# Swapping residues in a nanobody against a Chloroflexota protein

The target is a pyridoxamine 5'-phosphate oxidase N-terminal domain-containing protein from Chloroflexota.

Target sequence: MPAPITADVEAFVRQPHVAALATVRPDGRPHVTPVWYDFDGREFTVATFRNTQKLKNLSHKGFATLCIFTHNSPYRNVIVESTARVGSPLDNVWRERVAIRYLGEHAGRVYVQETAGWDWIAIHIRPLRWTSTGFSDG

Starting nanobody, numbered sequentially: EVKLVESGGGLVQPGGSLRLSCAASGFTFNNILSGWYRQTPGKQRDLVADINDEGVAEYGDSVKGRFTISRDNTKNTVYLQMNSLKPEDTAVYYCAAMQEDNPPMRYWGQGTQVTVSS

The two are predicted to dock like this:
């Protein structure tokens, strides 16, 4: 189990930041895409679609790193080195909560309605090591 | 404006072949997840085949071994080669291009009818 994170770091990652998700191709080259995520206090979850390269990479090697950061002052980042696994399809309740978190209630519900019936796949990301910058406590 | 235009549908006898084409404007298929879906009346669109940003193809179980998806980046076109066609392959076939992240979205063509009948 990784060491506990501070309340400030946890509050930061629970905000609707767009994260960079890094995975490793079978040939060792890095692969990075921006993602929405949810954090439940123990694991991150990312929703994606079948046949994405990030899923293929994780089937080959189950390591991932998330970089969660701000674009504007105050500048902060959190890097989460992790294991990751592909999981069961996500339900609409989860997808709606996450979409509302990122887009607001109206736009979030519209997005979920427009994407209903897609073959959503979860990536479950379990933190191994946390590194943070721009937070005041040690 | 993203625009996808399907062509190549039609009427064919069981056991025959067709090749569907999807030409894109407003983006390039290079390094984008794209594919083909089909729909019969009263049902949702089902995945037929897709090809991801690295060129990896996947197929629905009912078409595996009979259909082949490919991409020609010089023509900005995605193809579906359909062999050994069966009456149950009768459907409207749609080209799709997927923005897979931030947030995932799917864009559709207008559809092209494929009818497999004696």
């Amino acid at each position: 189990m990784p060491a506990p994170i501070t309340a400030d770091v946890e509050a930061f990652v629970r905000q609707p930041h767009v994260a960079a998700l890094a995975t490793v191709r079978p040939d060792g080259r890095p692969h990075v895409t921006p993602v929405w995520y949810d954090f439940d206090g123990r694991e991150f979850t990312v929703a994606t679609f079948r046949n994405t390269q990030k899923l293929k990479n994780l089937s080959h090697k189950g390591f991932a790193t998330l970089c969660i950061f701000t674009h504007n002052s105050p500048y902060r980042n959190v890097i989460v080195e992790s294991t990751a696994r592909v999981g069961s399809p996500l339900d609409n309740v989860w997808r709606e909560r996450v979409a509302i978190r990122y887009l607001g209630e109206h736009a979030g519900r519209v997005y979920v309605q427009e994407t209903a019936g897609w073959d959503w796949i979860a990536i479950h990301i379990r933190p191994l090591r946390w590194t943070s910058t721009g937070f005041s406590d040690g | 404006e993203v625009k996808l235009v399907e062509s190549g549908g039609g009427l064919v006898q069981p056991g025959g072949s067709l090749r569907l084409s999807c030409a894109a404007s407003g983006f390039t298929f290079n390094n984008i997840l794209s594919g083909w879906y089909r729909q019969t009346p009263g049902k949702q669109r089902d995945l037929v085949a897709d090809i991801n940003d690295e060129g990896v193809a996947e197929y629905g179980d009912s078409v595996k071994g009979r259909f082949t998806i490919s991409r020609d980046n010089t023509k900005n076109t995605v193809y579906l080669q359909m062999n050994s066609l069966k009456p149950e392959d009768t459907a409207v076939y749609y080209c799709a291009a997927m923005q897979e992240d931030n947030p995932p979205m799917r864009y559709w063509g207008q559809g092209t009818q494929v009818t497999v009948s004696s």

All structures and binding changes here are computational predictions, not measurements.

## P103I/R106F

What do two hydrophobic swaps in the binder's CDR3 loop do?

Result: Predicted affinity is about the same, so neither is kept. Binder R106 touches target W118, while F106 also reaches target F49, T115 and W120. Binder I103 trades target Y111 for L103. The added contacts bring no net benefit.

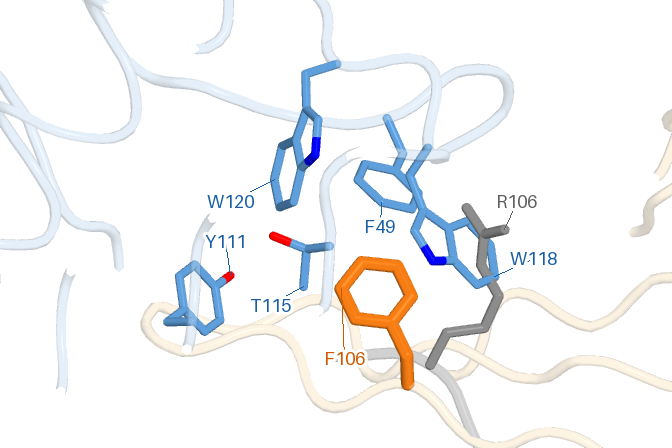
R106F near target F49, W118 and W120, with the old side chain gray, the new one orange and target residues blue. Dashes in these pictures mark polar contacts in a single prediction; some don't hold up in repeat predictions, and the text doesn't count them.

## D50Y/Y59T/N102D

How does the binder respond to two CDR2 swaps and a new CDR3 acid?

Result: This variant has lower predicted affinity and is dropped. Binder D50 forms a salt bridge with target R50 and a hydrogen bond to target N51. In a shifted pose, its replacement meets target W118 instead. Binder position 102 loses its hydrogen bond to target W36, while position 59 has no steady contact either way. The lost polar bonds may explain the decline.

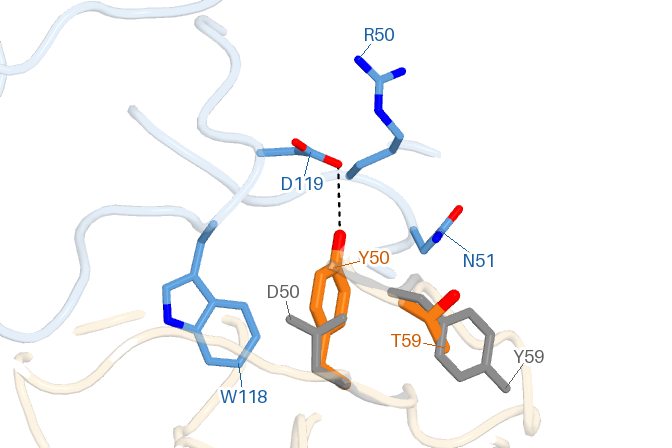
D50Y/Y59T near target R50, N51 and W118, with the old binder overlaid on the new pose.

## D53S/M98I

What about serine in CDR2 and a branched side chain in CDR3?

Result: Predicted affinity is higher, making this the best design so far. Binder I98 keeps methionine's contact with target F49 and adds target W118, plausibly a better fit against these aromatic rings. D53S removes a charge that only grazes the target, but it could also contribute.

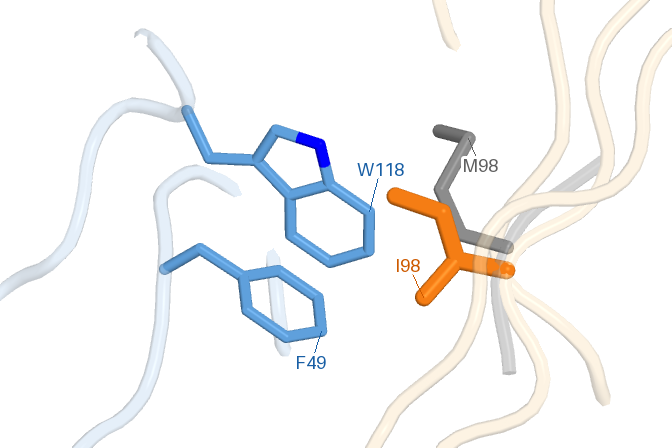
M98I beside target F49 and W118.

## D50N/N52Q/P104M

What follows from two conservative CDR2 swaps and replacing a CDR3 proline?

Result: Predicted affinity is much lower, and the swaps are discarded. In the best design so far, binder D50 and N52 hydrogen-bond to target N51, and binder P104 lies against several aromatic rings. The variant cannot be placed reliably, so its contacts offer no explanation.

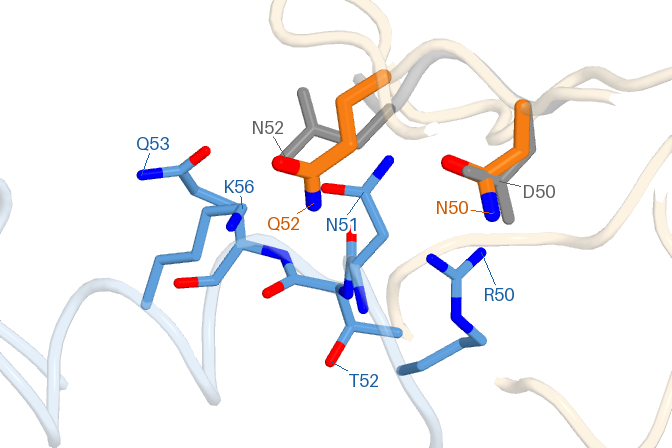
D50N/N52Q near target R50, N51 and Q53, with the variant overlaid on the earlier pose.

## D50W/I98F/P104F

How do three new aromatic side chains fare?

Result: The variant is set aside with far lower predicted affinity. It adopts a different pose, where binder W50 and F98 both meet target W118 and binder F104 meets target W36. Position 50's bonds to target R50 and N51 disappear. The rings may be too bulky for the earlier arrangement.

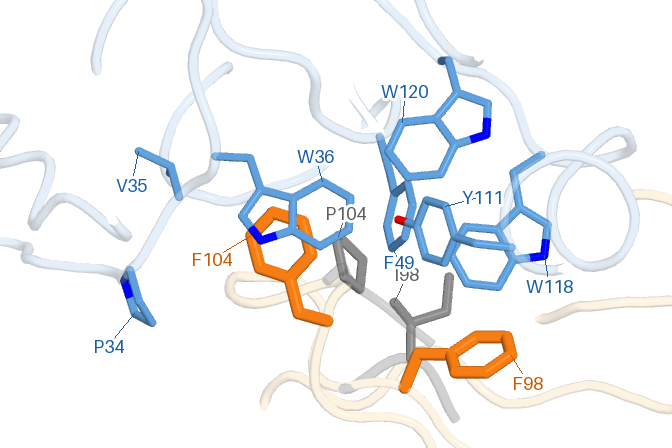
I98F/P104F among target W36, F49, Y111, W118 and W120.

## L33T/E58T/P103F

What happens with threonines in CDR1 and CDR2, plus phenylalanine in CDR3?

Result: Predicted affinity is much lower, so none carries forward. Binder E58 forms salt bridges with target R50 and K56, whereas the shorter, neutral T58 reaches only R50. The pose shifts, and binder P104 loses its backbone hydrogen bond to target Y111. Either loss could matter.

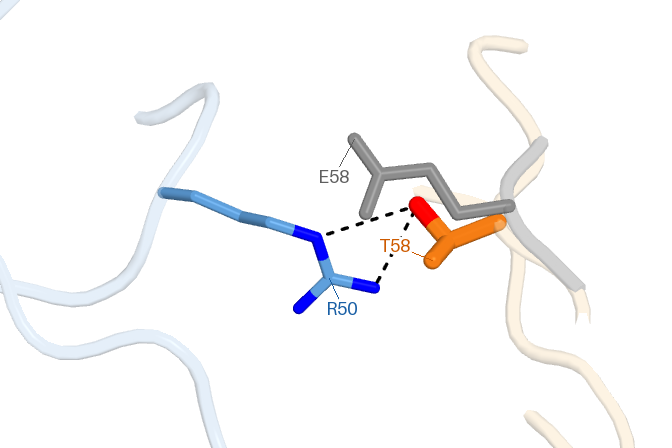
E58T beside target R50, with the old binder overlaid on the new pose.

## E54Y/R106Y

What if two charged binder residues become tyrosines?

Result: Predicted affinity hardly moves, and the best design so far stands. Binder Y54 rests against target R25, H31 and Q53, giving up a salt bridge to R25. Binder Y106 adds target Y111, E114 and T115. The pose shifts and binder D50 loses its salt bridge, so gains and losses may cancel.

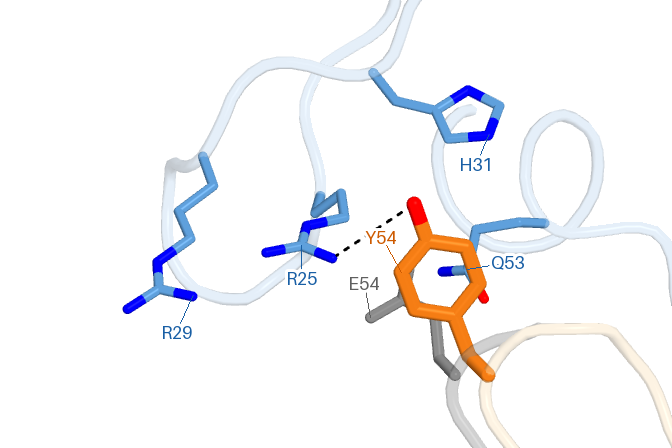
E54Y near target R25, R29, H31 and Q53.

## Q99S/D101Y/R106Y

How does R106Y do alongside two other CDR3 swaps?

Result: The combination gives higher predicted affinity and becomes the best design so far. Binder Y106 leaves target W118 for the helical residues Y111, E114 and T115, hydrogen-bonding to E114. Tyrosine offers this surface both a ring and a hydroxyl. Binder Y101 settles against target P34, which aspartate only brushed, while binder S99 makes little contact. No single swap can take the credit.

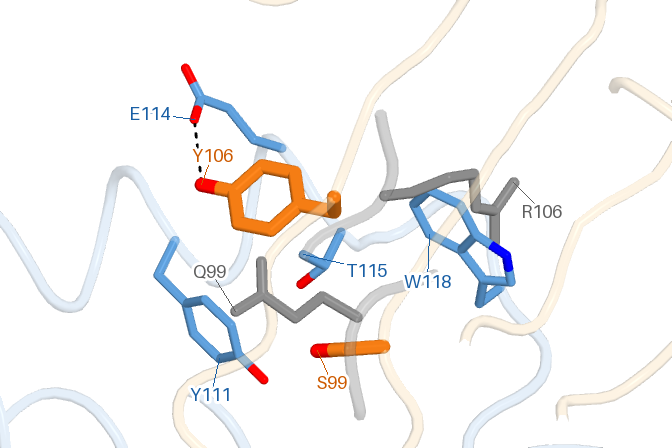
Q99S/R106Y with target Y111, E114, T115 and W118.

## E54F/Y107K

What comes of adding a ring in CDR2 and removing one in CDR3?

Result: Predicted affinity is essentially unchanged, and neither swap is adopted. Binder F54 lies against target R25, H31 and Q53, perhaps offsetting the lost salt bridge to R25. Binder position 107 has little or no contact in either form.

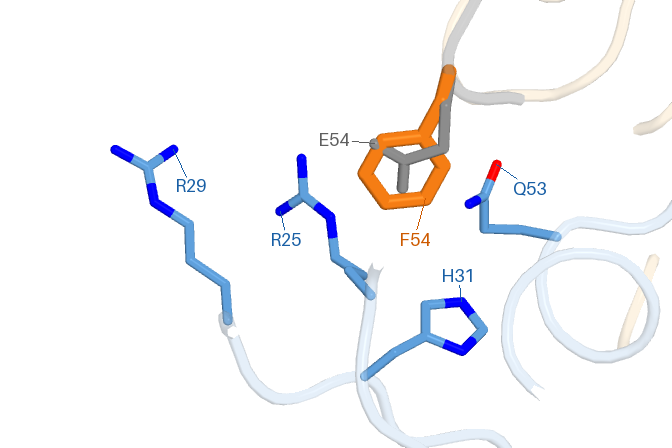
E54F near target R25, R29, H31 and Q53.

## A57T/I98W

How does tryptophan at binder position 98 fare, paired with threonine at 57?

Result: Much lower predicted affinity rules this variant out. Binder W98 still touches target F49 and W118 but loses W120, while binder position 57 only skims target N51 before and after. The large ring may fit less well than isoleucine.

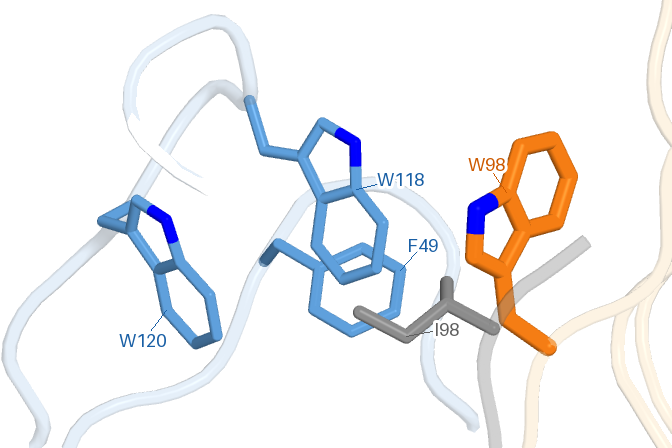
I98W beside target F49, W118 and W120.

## E54I/I98L

What about leucine at binder position 98, with isoleucine at 54?

Result: Predicted affinity is again much lower, and both are dropped. Binder L98 touches the same aromatic residues as I98. Binder I54 loses the salt bridge to target R25, and binder N102 loses its bond to the target W36 backbone. Variants with a ring at 54 tolerate losing that bridge, so side-chain shape at either site may matter. The contacts do not explain so large a fall.

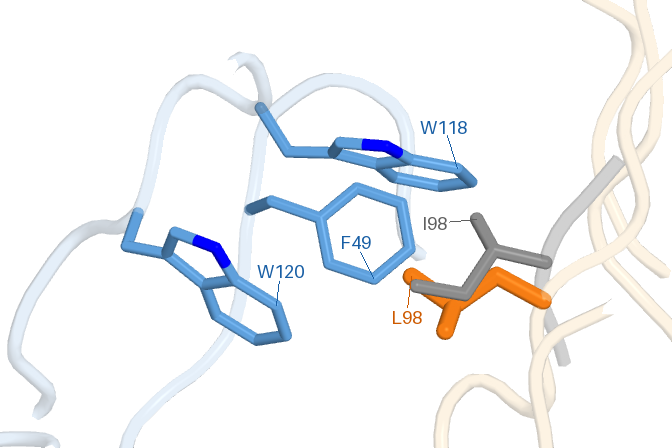
I98L beside target F49, W118 and W120.

## A96K/A97V

What if two alanines at the base of CDR3 grow larger?

Result: Predicted affinity is lower, so the alanines stay. Binder K96 still touches target W118, but binder W108 no longer does, and binder V97 has no steady contact. Lysine's length and charge may disturb the packing around that target ring.

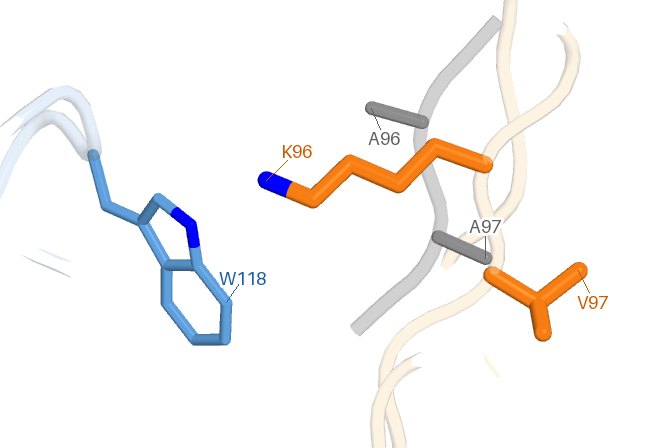
A96K/A97V beside target W118.

## Y101W/N102W

What do neighboring tryptophans in CDR3 do?

Result: The pair lowers predicted affinity and is not kept. Binder W101 leaves target P34 for a broad patch including W36, Y111 and W120. Binder W102, however, lacks asparagine's hydrogen bonds to the backbone of target P34 and W36. Wider contact apparently does not make up for them.

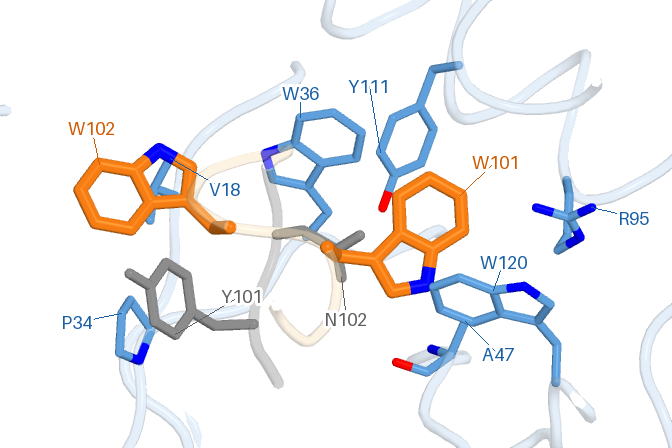
Y101W/N102W near target P34, W36, Y111 and W120, with the old binder overlaid on the new pose.

## S53E/V56S

How does a more polar CDR2 fare?

Result: Predicted affinity falls sharply, and the variant is discarded. Binder E53 gains a salt bridge with target R25 and a hydrogen bond to target H31. Binder S56 keeps its backbone bond to target N51 but loses valine's contact with target K56. That loss, or the cost of placing another acid beside binder E54, may outweigh the new bonds.

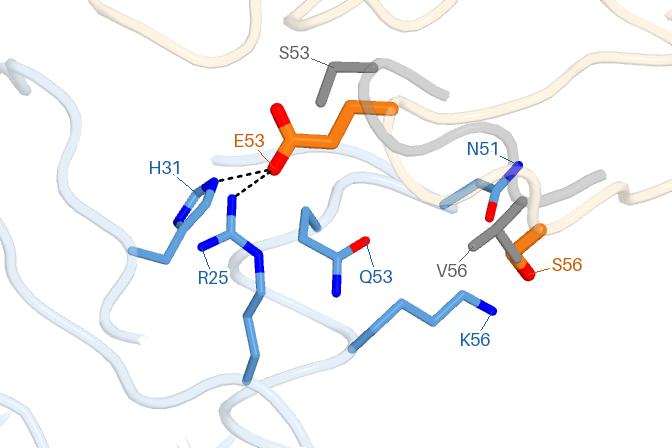
S53E/V56S near target R25, H31, N51 and K56.

## L33S/E54D

What happens with shorter side chains in CDR1 and CDR2?

Result: Predicted affinity is higher, and both swaps are kept. Binder S33 retains target F49 but releases N51 and T52, while binder D54 preserves the salt bridge to target R25. Elsewhere, binder Y37 meets target W118, and the backbone of binder Y59 hydrogen-bonds to target R50. Smaller residues may let these surfaces settle closer, though neither swap is tested alone.

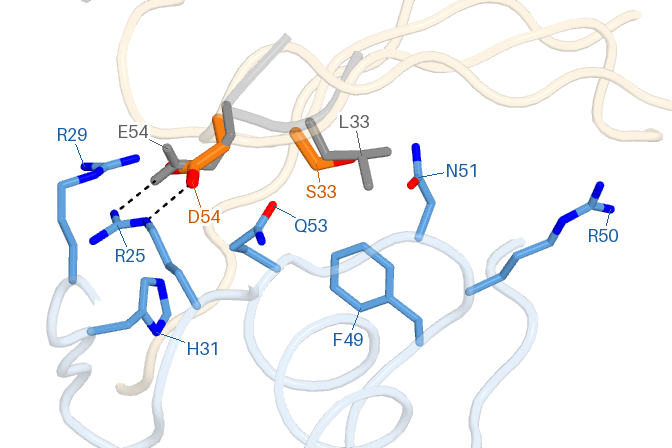
L33S/E54D near target R25, F49, N51 and Q53.

## L33S/D53S/E54D/M98I/Q99S/D101Y/R106Y

The best design overall carries these seven swaps and has much higher predicted affinity than the starting nanobody.

Final sequence: EVKLVESGGGLVQPGGSLRLSCAASGFTFNNISSGWYRQTPGKQRDLVADINSDGVAEYGDSVKGRFTISRDNTKNTVYLQMNSLKPEDTAVYYCAAISEYNPPMYYWGQGTQVTVSS

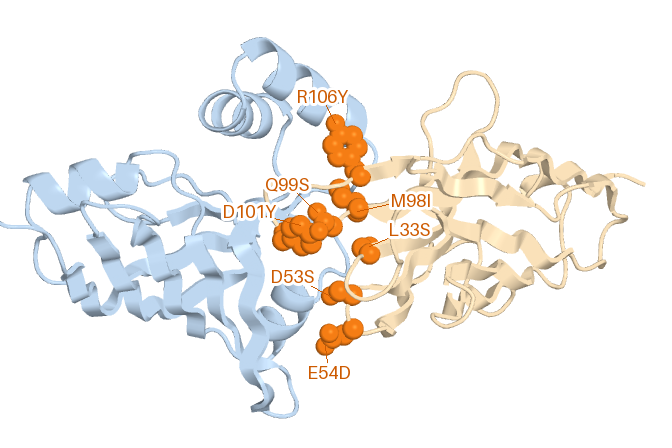
The final complex, with the target pale blue, the binder pale orange and the changed side chains as orange spheres.

## What this target wants from a binder

Against target F49, W118 and W120, the predictions favor isoleucine at binder position 98, with a small alanine at 96. They also favor a CDR3 with Y106 on the helix around target E114, Y101 against target P34, and N102 bonding to the target backbone.

On the polar side, they favor binder D50 and N52 for hydrogen bonds to target N51, binder E58 for salt bridges with target R50 and K56, and binder V56 for nonpolar contact with that lysine. Binder position 54 is more tolerant, with aspartate facing target R25 doing best in combination with binder S33.

The predictions disfavor variants that put leucine or an aromatic ring at binder position 98, or that replace binder D50, V56, E58, A96, N102 or P104. Every variant combines swaps, so these preferences are inferences, and extra contacts alone do not ensure higher predicted affinity.